Q: What is the target?

A: It is a two-component response regulator from Pseudomonadota, or possibly one domain of it. The site spans a patch around an arginine and a leucine, and a helix bearing phenylalanine and isoleucine.

Q: Here is the target: MTDEFIIIADDHPIFREGIFALVRQLLPHSKIASTDTLDAALEIARANPFPPSMFILDLFFEGNNIVSNLRALREEFRLASIVVVTMASDKALVDTVMNAGINGFINKAALPDEIKEILRAVREGDVVVQVPVSTNAIASYASPALSQRQLDVLHLLAEGRTNKEIAIILGISPFTVRIHVSAIFRALGVATRAGAVTKGIAMGLVPTSPGSSERSSNSR

And here is the starting helical minibinder: MSDDEEEEAEAAMKEARRLMRRMEMLYLQYDRGVRKAGDKDEARKLKRKFGELVREVKEIFKKMRKRFKDNEELSEELKEMLELLEEMIEEVR

Computed backbone of the complex, before any changes:
Amino acid sequence: MTDEFIIIADDHPIFREGIFALVRQLLPHSKIASTDTLDAALEIARANPFPPSMFILDLFFEGNNIVSNLRALREEFRLASIVVVTMASDKALVDTVMNAGINGFINKAALPDEIKEILRAVREGDVVVQVPVSTNAIASYASPALSQRQLDVLHLLAEGRTNKEIAIILGISPFTVRIHVSAIFRALGVATRAGAVTKGIAMGLVPTSPGSSERSSNSR
Amino acid sequence: MSDDEEEEAEAAMKEARRLMRRMEMLYLQYDRGVRKAGDKDEARKLKRKFGELVREVKEIFKKMRKRFKDNEELSEELKEMLELLEEMIEEVR
């Protein structure tokens, strides 16, 4: 089976084991290293024949934060997703962490299903911030992350446009359109353009005509 | 021996697919970043940084293809992935 390599570093055993269980559910065949220090995590990452695909890190270890280490971590493991899971939710801290090139910031108070879906989204290339301010965290995470550009592409697919036509309309290359289409198919779980359009309509991602329910059609 | 090589090839295939999916997402992030760049120097830095990543992944796939040259399925899939990475390089020039 495919073996992704995930490294978890958190010095609180309950959260570390909880994150381990969530990663196991998300990626049942992954290699998971679970450690209680950043140094141990780095030793394991550097010793493994395959680089990690994801780091899941607390910011605080024995009272010391690792915020100053994040930029170096980003530069050393350029292909890895780096996710921070921590009790802190201060906006200035979040901005500092994300400016270091981190792919995900998750408050430890998040629900297990929220954490799992954020890890999945980050694994797919999204940059996600989830912090609990009453209902704010739920709203900011809410749905499958088609970017606005991907929604624009999906809408043009629904109009029957070719990739070349979409490229001209959006002012991007046909290659970039092809990559967006691939990402749309993956996000929607479909294999064809027709499938993407059908699924997009069903999920409310494609604007329907004013008469989609048909009862009030053609008042002109 | 043969069973070990088949298991290694299957693991390599899955790693290659994961890396390719990651590169597609990074390409889209690069494309968005270049469009949002404030000046040509920012755009140039993004292009250089992404180009370096593409070349690193290409070398990984070339090594995989050489190591597993007798596995036709893996060799064909890696060929397609290498072609896509070549297109990514052309896009950043």

How is each swap in the binder judged?

A: Each round is compared with the working design, the best so far. All structures and binding effects are computed estimates, untested by experiment.

Q: What does glutamate in place of Arg22 do?

A: Predicted affinity falls. This first-helix arginine hydrogen-bonds to the backbone of target Leu79, despite lying near the target's positive Arg74. Glutamate bonds to target Asn103 instead, apparently a poor trade even with the repulsion gone.

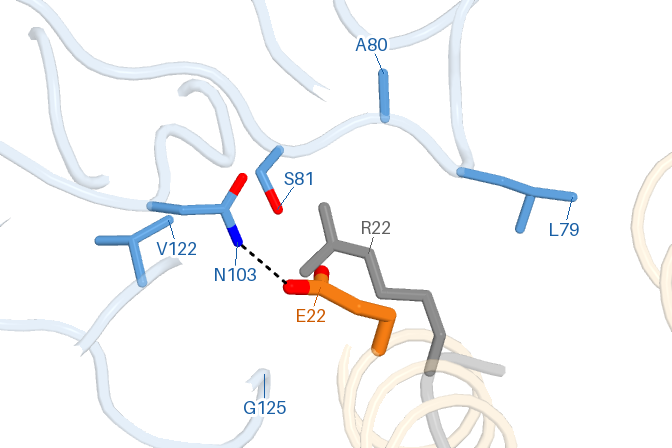
Glutamate (orange) in place of Arg22 (gray), with target residues including Leu79 and Asn103 in blue. Each close-up shows one of several predicted models, with close polar atoms joined by dashes; the text goes by what most predictions agree on, which may be fewer bonds.

Q: And asparagine in place of Tyr27?

A: It scores far below the working design. The tyrosine, also on the first helix, rests against target Phe175, Thr176 and Ile179 and hydrogen-bonds to Thr176. With asparagine, no reliable binding arrangement emerges, probably because a small polar group cannot cover that surface.

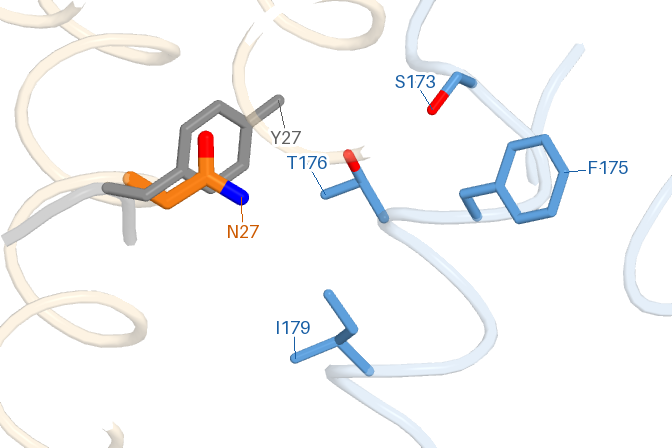
Asparagine in place of Tyr27, with target Phe175, Thr176 and Ile179.

Q: What about tyrosine in place of Val57 and tryptophan in place of Met88?

A: Predicted affinity falls sharply. Val57 on the second helix meets target Leu79, and Met88 on the third meets target Phe175. Large rings may crowd these spots, but the variant's placement is uncertain and neither swap is isolated.

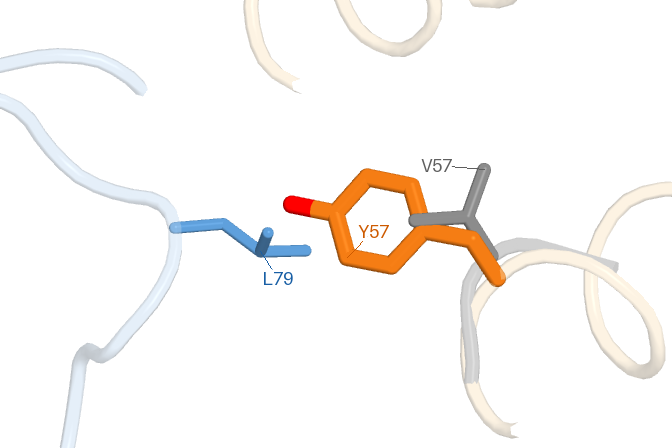
Tyrosine in place of Val57, laid onto the earlier pose beside target Leu79.

Q: Suppose asparagine in place of Tyr27 comes with proline in place of Leu28?

A: The pair scores far below the working design, without a dependable pose. Leu28 normally lies against target Ile179 and His180. Proline may disturb the helix, though the asparagine alone already causes a large loss.

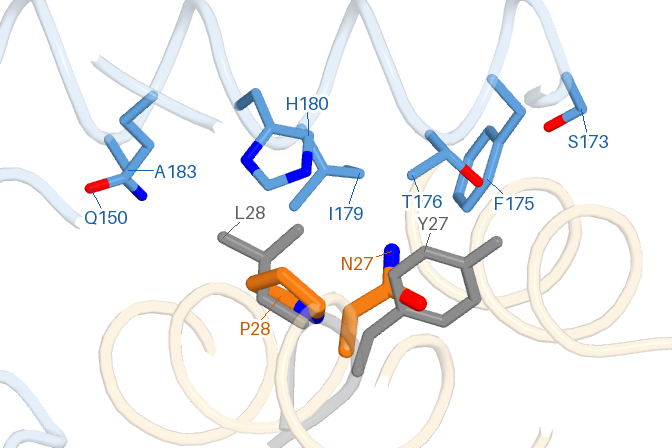
Asparagine in place of Tyr27 and proline in place of Leu28, overlaid on the earlier pose with target Phe175, Ile179 and His180.

Q: Glutamine in place of Leu28, with isoleucine in place of Glu52?

A: There is a large fall in predicted affinity. Glutamine brings a polar group to target Ile179, and isoleucine cannot keep Glu52's salt bridge from the second helix to target Arg78. Either could matter, but the new complex is too uncertain to tell.

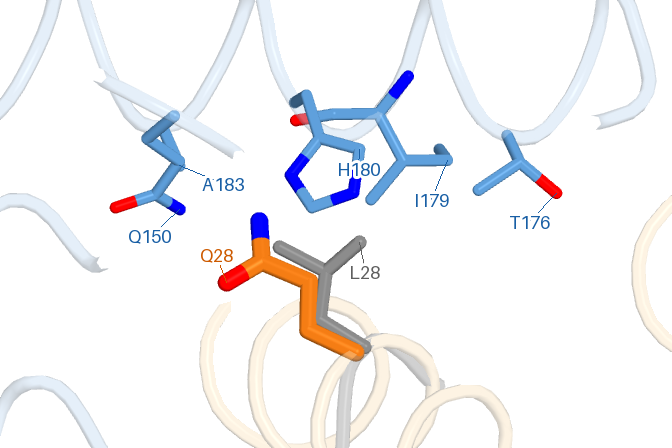
Glutamine in place of Leu28, laid onto the earlier pose near target Ile179 and His180.

Q: How do leucine in place of Arg21 and tyrosine in place of Leu28 fare?

A: They score far below the working design, and the binder cannot be placed reliably. Arg21 originally leans on target Arg186. Losing that contact may hurt, as may fitting tyrosine into leucine's space beside target Ile179.

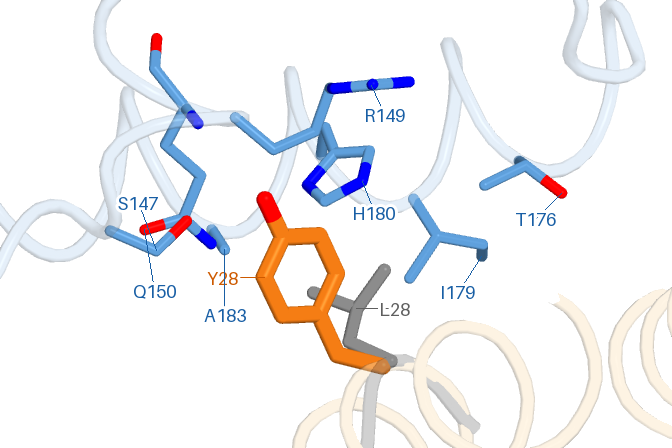
Tyrosine in place of Leu28, overlaid on the earlier pose with target Ile179 and His180.

Q: And phenylalanine in place of Met88, with proline in place of Glu91?

A: Predicted affinity falls steeply, with no trustworthy pose. Both original residues touch target Phe175, and Glu91 hydrogen-bonds to target Ser173. Proline's side chain cannot make that bond and may distort the third helix, though its share of the loss is unknown.

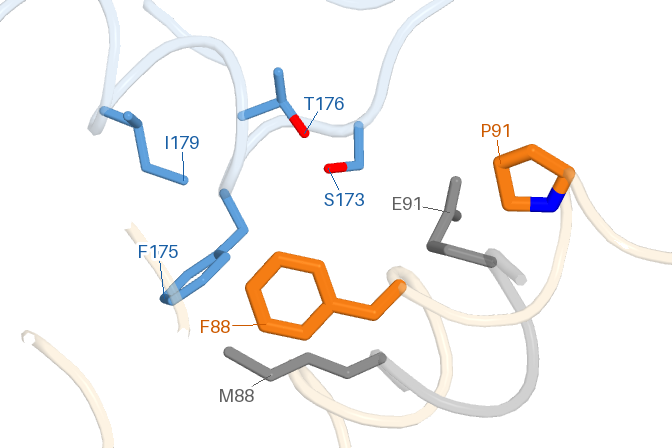
Phenylalanine in place of Met88 and proline in place of Glu91, with target Ser173 and Phe175.

Q: What comes of aspartate in place of Gln29?

A: Predicted affinity rises, and this becomes the working design. Gln29 only grazes target Val127, and aspartate has no lasting contact, so the benefit seems indirect. Binder Arg18 gains hydrogen bonds to target Ser81 and the Leu79 backbone, binder Arg21 meets target Gly125, and binder Arg35 no longer sits near the target's like-charged Arg149.

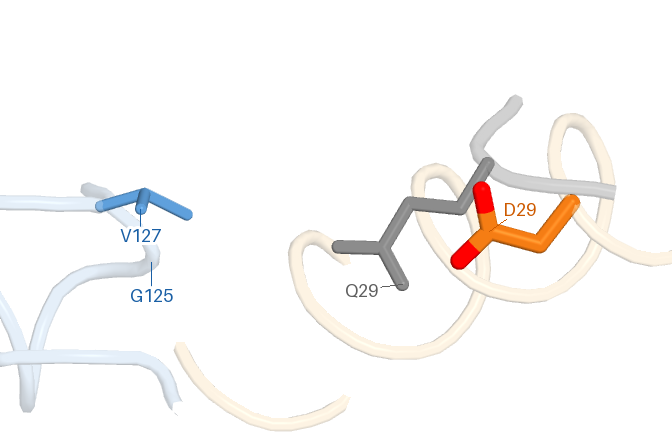
Aspartate in place of Gln29, with target Gly125 and Val127.

Q: Arginine in place of Ala12, plus phenylalanine in place of Glu56?

A: This round scores below the working design. Position 12 makes no stable contact either way, and phenylalanine loses Glu56's light touch on target Leu79. Binder Leu53 also leaves that leucine, and binder Arg18 loses target Ser81, suggesting this patch loosens.

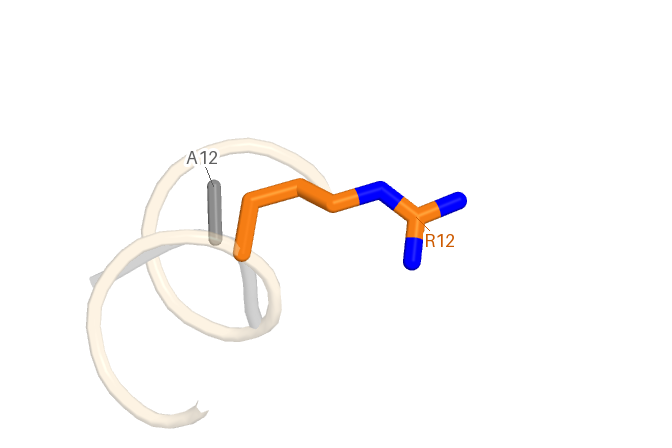
Arginine in place of Ala12, with the old binder laid onto the new pose and no target residue close enough to draw.

Q: What about histidine in place of Glu7 and leucine in place of Ala11?

A: Predicted affinity is essentially unchanged, so neither is kept. Neither original residue engages the target steadily. Histidine reaches target His29 and leucine brushes target Met1, without evident benefit.

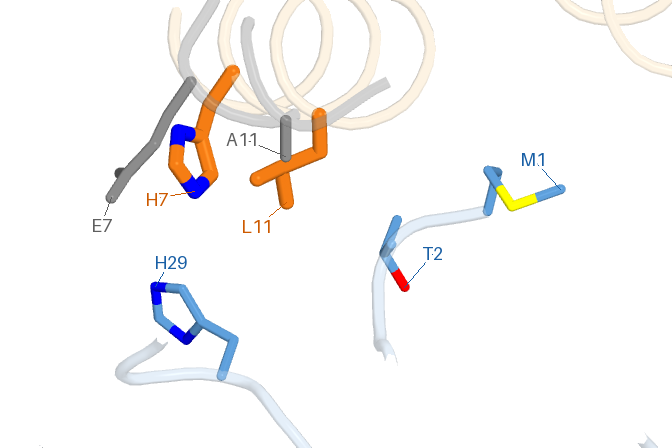
Histidine in place of Glu7 and leucine in place of Ala11, with target Met1 and His29.

Q: And phenylalanine in place of Leu28, with tyrosine in place of Met88?

A: Predicted affinity falls. Both rings keep the old contacts, with phenylalanine adding target Ala183 and tyrosine adding target Ile179. Binder Arg21 loses a salt bridge to target Glu124, but the contacts do not clearly explain the decline.

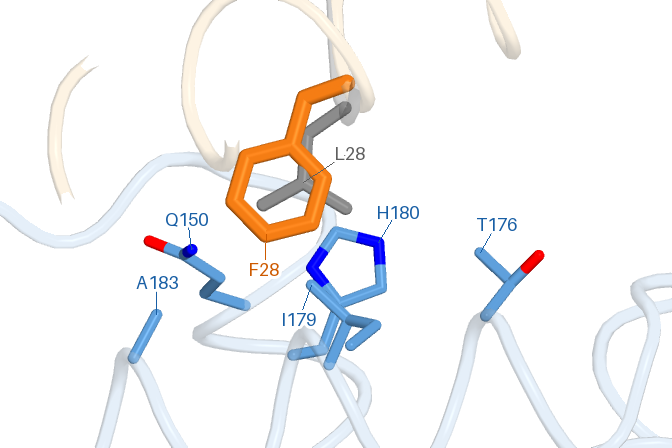
Phenylalanine in place of Leu28, with target Ile179, His180 and Ala183.

Q: How about aspartate in place of Lys14 and phenylalanine in place of Leu53?

A: They score far below the working design. Lys14 skims target Arg123, while Leu53 nestles against target Arg78 and Leu79. Neither replacement holds a contact, and binder Val57 also parts from Leu79, so the second helix may be pulling away.

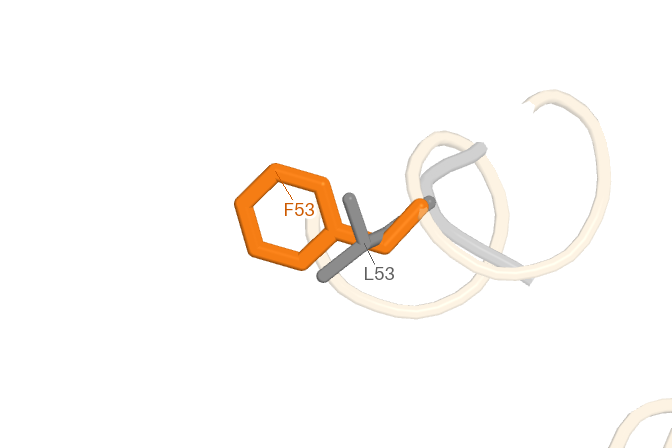
Phenylalanine in place of Leu53, with the old binder laid onto the new pose and no target residue within drawing range.

Q: Aspartate in place of Glu24, with methionine in place of Val57?

A: Predicted affinity falls a long way, and the pose becomes uncertain. Glu24 touches target Ile179, hydrogen-bonds to Ser182 and pairs with Arg186. Aspartate may be too short for this, or methionine may fit poorly against target Leu79.

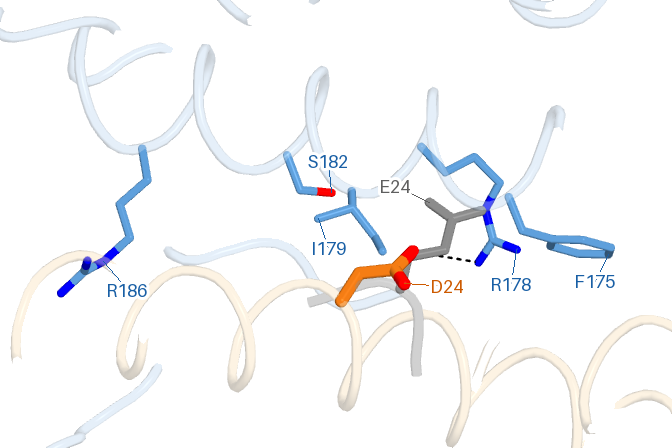
Aspartate in place of Glu24, with target Ile179, Ser182 and Arg186.

Q: What do methionine in place of Leu53 and phenylalanine in place of Met88 do?

A: They score about level with the working design, which stays. Methionine preserves the contacts with target Arg78 and Leu79, while phenylalanine keeps target Phe175 and adds Ile179. These hydrophobic replacements seem tolerated together.

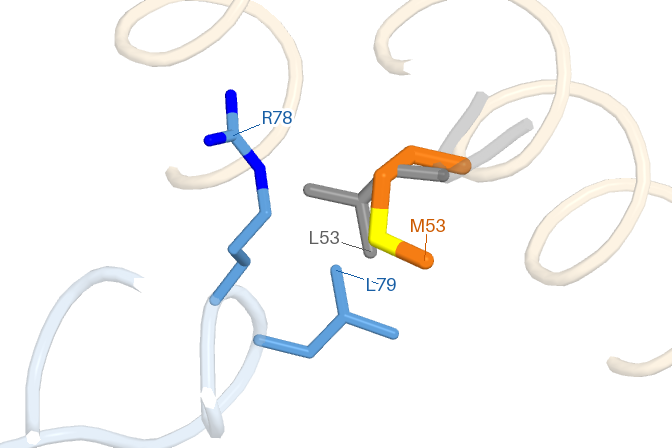
Methionine in place of Leu53, with target Arg78 and Leu79.

Q: And arginine in place of Glu7, with isoleucine in place of Lys14?

A: The pair scores above the working design, and both carry forward. Arginine reaches target His29, which glutamate does not, and isoleucine turns a glancing contact with target Arg123 into packing. Either may supply the gain, which comes despite binder Arg21 losing its salt bridge to target Glu124.

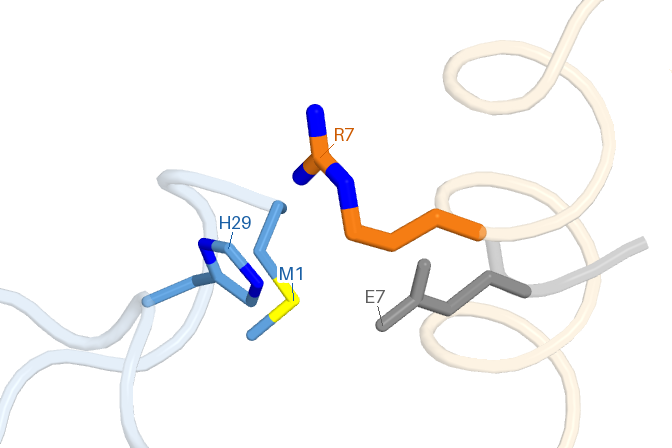
Arginine in place of Glu7, with target Met1 and His29.

Q: What happens with phenylalanine in place of Tyr27?

A: Predicted affinity falls. The ring still covers target Phe175, Thr176 and Ile179, but the hydrogen bond to Thr176 disappears. This single swap suggests that tyrosine's hydroxyl contributes alongside its ring.

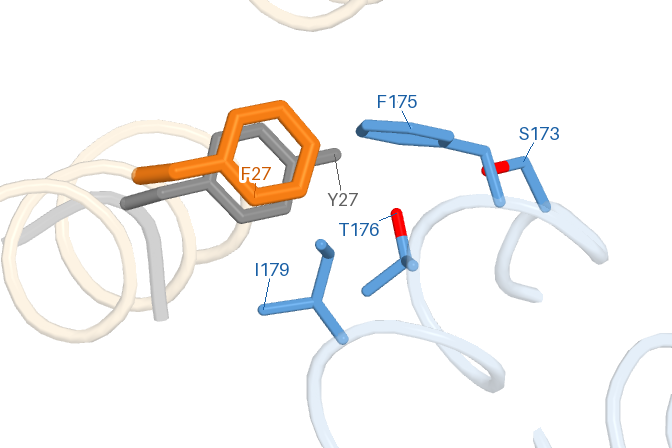
Phenylalanine in place of Tyr27, with target Phe175, Thr176 and Ile179.

Q: Glutamate in place of Asp31, and aspartate in place of Glu91?

A: Predicted affinity holds roughly steady, and neither is adopted. The longer acid at 31 settles against target Thr176, while the shorter one at 91 retains target Ser173 and Phe175. Binder Arg35 loses a hydrogen bond to the target's Gly171 backbone, perhaps offsetting any gain.

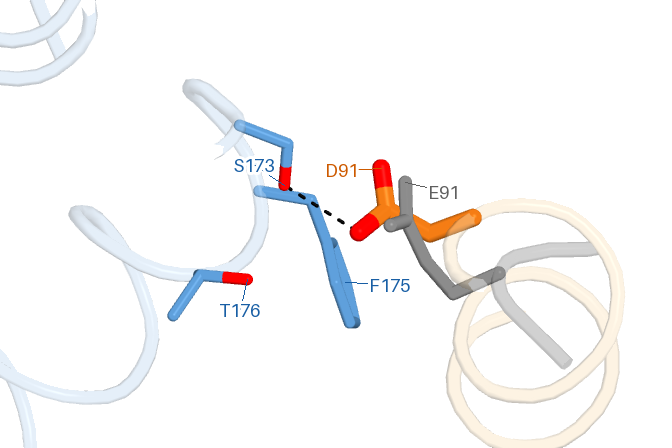
Aspartate in place of Glu91, with target Ser173 and Phe175.

Q: What about glutamine in place of Arg22 and lysine in place of Glu24?

A: Predicted affinity rises, and both join the working design. Neutral glutamine keeps the hydrogen bond that Arg22 now makes to the target's Arg78 backbone, adds one to Asn103 and avoids repelling Arg74. Lysine gives up the salt bridge to target Arg186, but stays against Ile179 and bonds to Ser182. Binder Leu26 also meets target Arg78. Neither swap can take the credit alone.

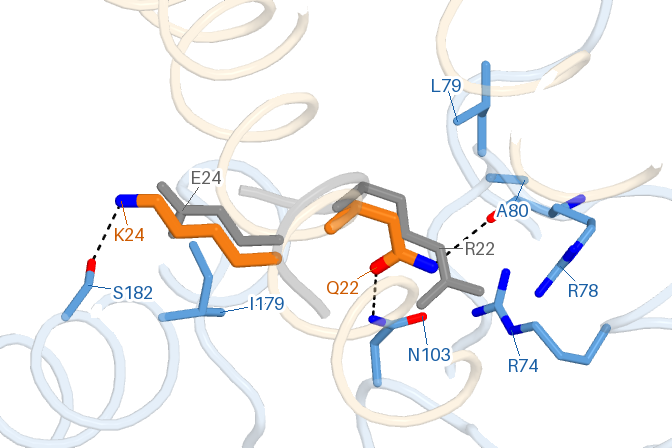
Glutamine in place of Arg22 and lysine in place of Glu24, with target Arg78, Asn103, Ile179 and Ser182.

Q: Which design is best overall?

A: The one carrying Arg7, Ile14, Gln22, Lys24 and Asp29 scores far above the start, with a confidently predicted interface.

Its sequence is: MSDDEEREAEAAMIEARRLMRQMKMLYLDYDRGVRKAGDKDEARKLKRKFGELVREVKEIFKKMRKRFKDNEELSEELKEMLELLEEMIEEVR

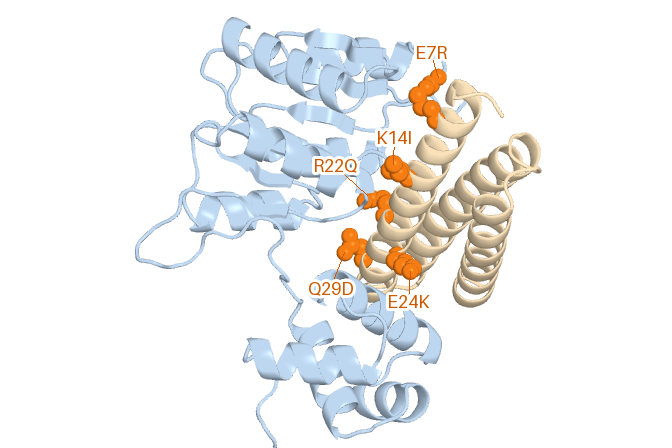
The final complex, with the target pale blue, the binder pale orange and side chains changed from the start as orange spheres.

Q: What does this target want from a binder?

A: The predictions favor hydrophobic cover for target Phe175 and Ile179, supplied by binder Tyr27, Leu28, Leu84 and Met88, with the tyrosine's hydroxyl bonding to target Thr176. Around these, binder acids at 87 and 91 meet target Arg178 and Ser173.

At target Leu79, they favor aliphatic side chains at binder positions 53 and 57, with Arg18 and Gln22 bonding to the nearby target backbone. Gln22 is favored together with Lys24, Arg7 together with Ile14, and Asp29 on its own, apparently indirectly.

They disfavor glutamate at binder position 22, and asparagine or phenylalanine at 27. Helix prolines and rings at 28, 53 or 57 also look worth avoiding, though that evidence comes only from paired swaps.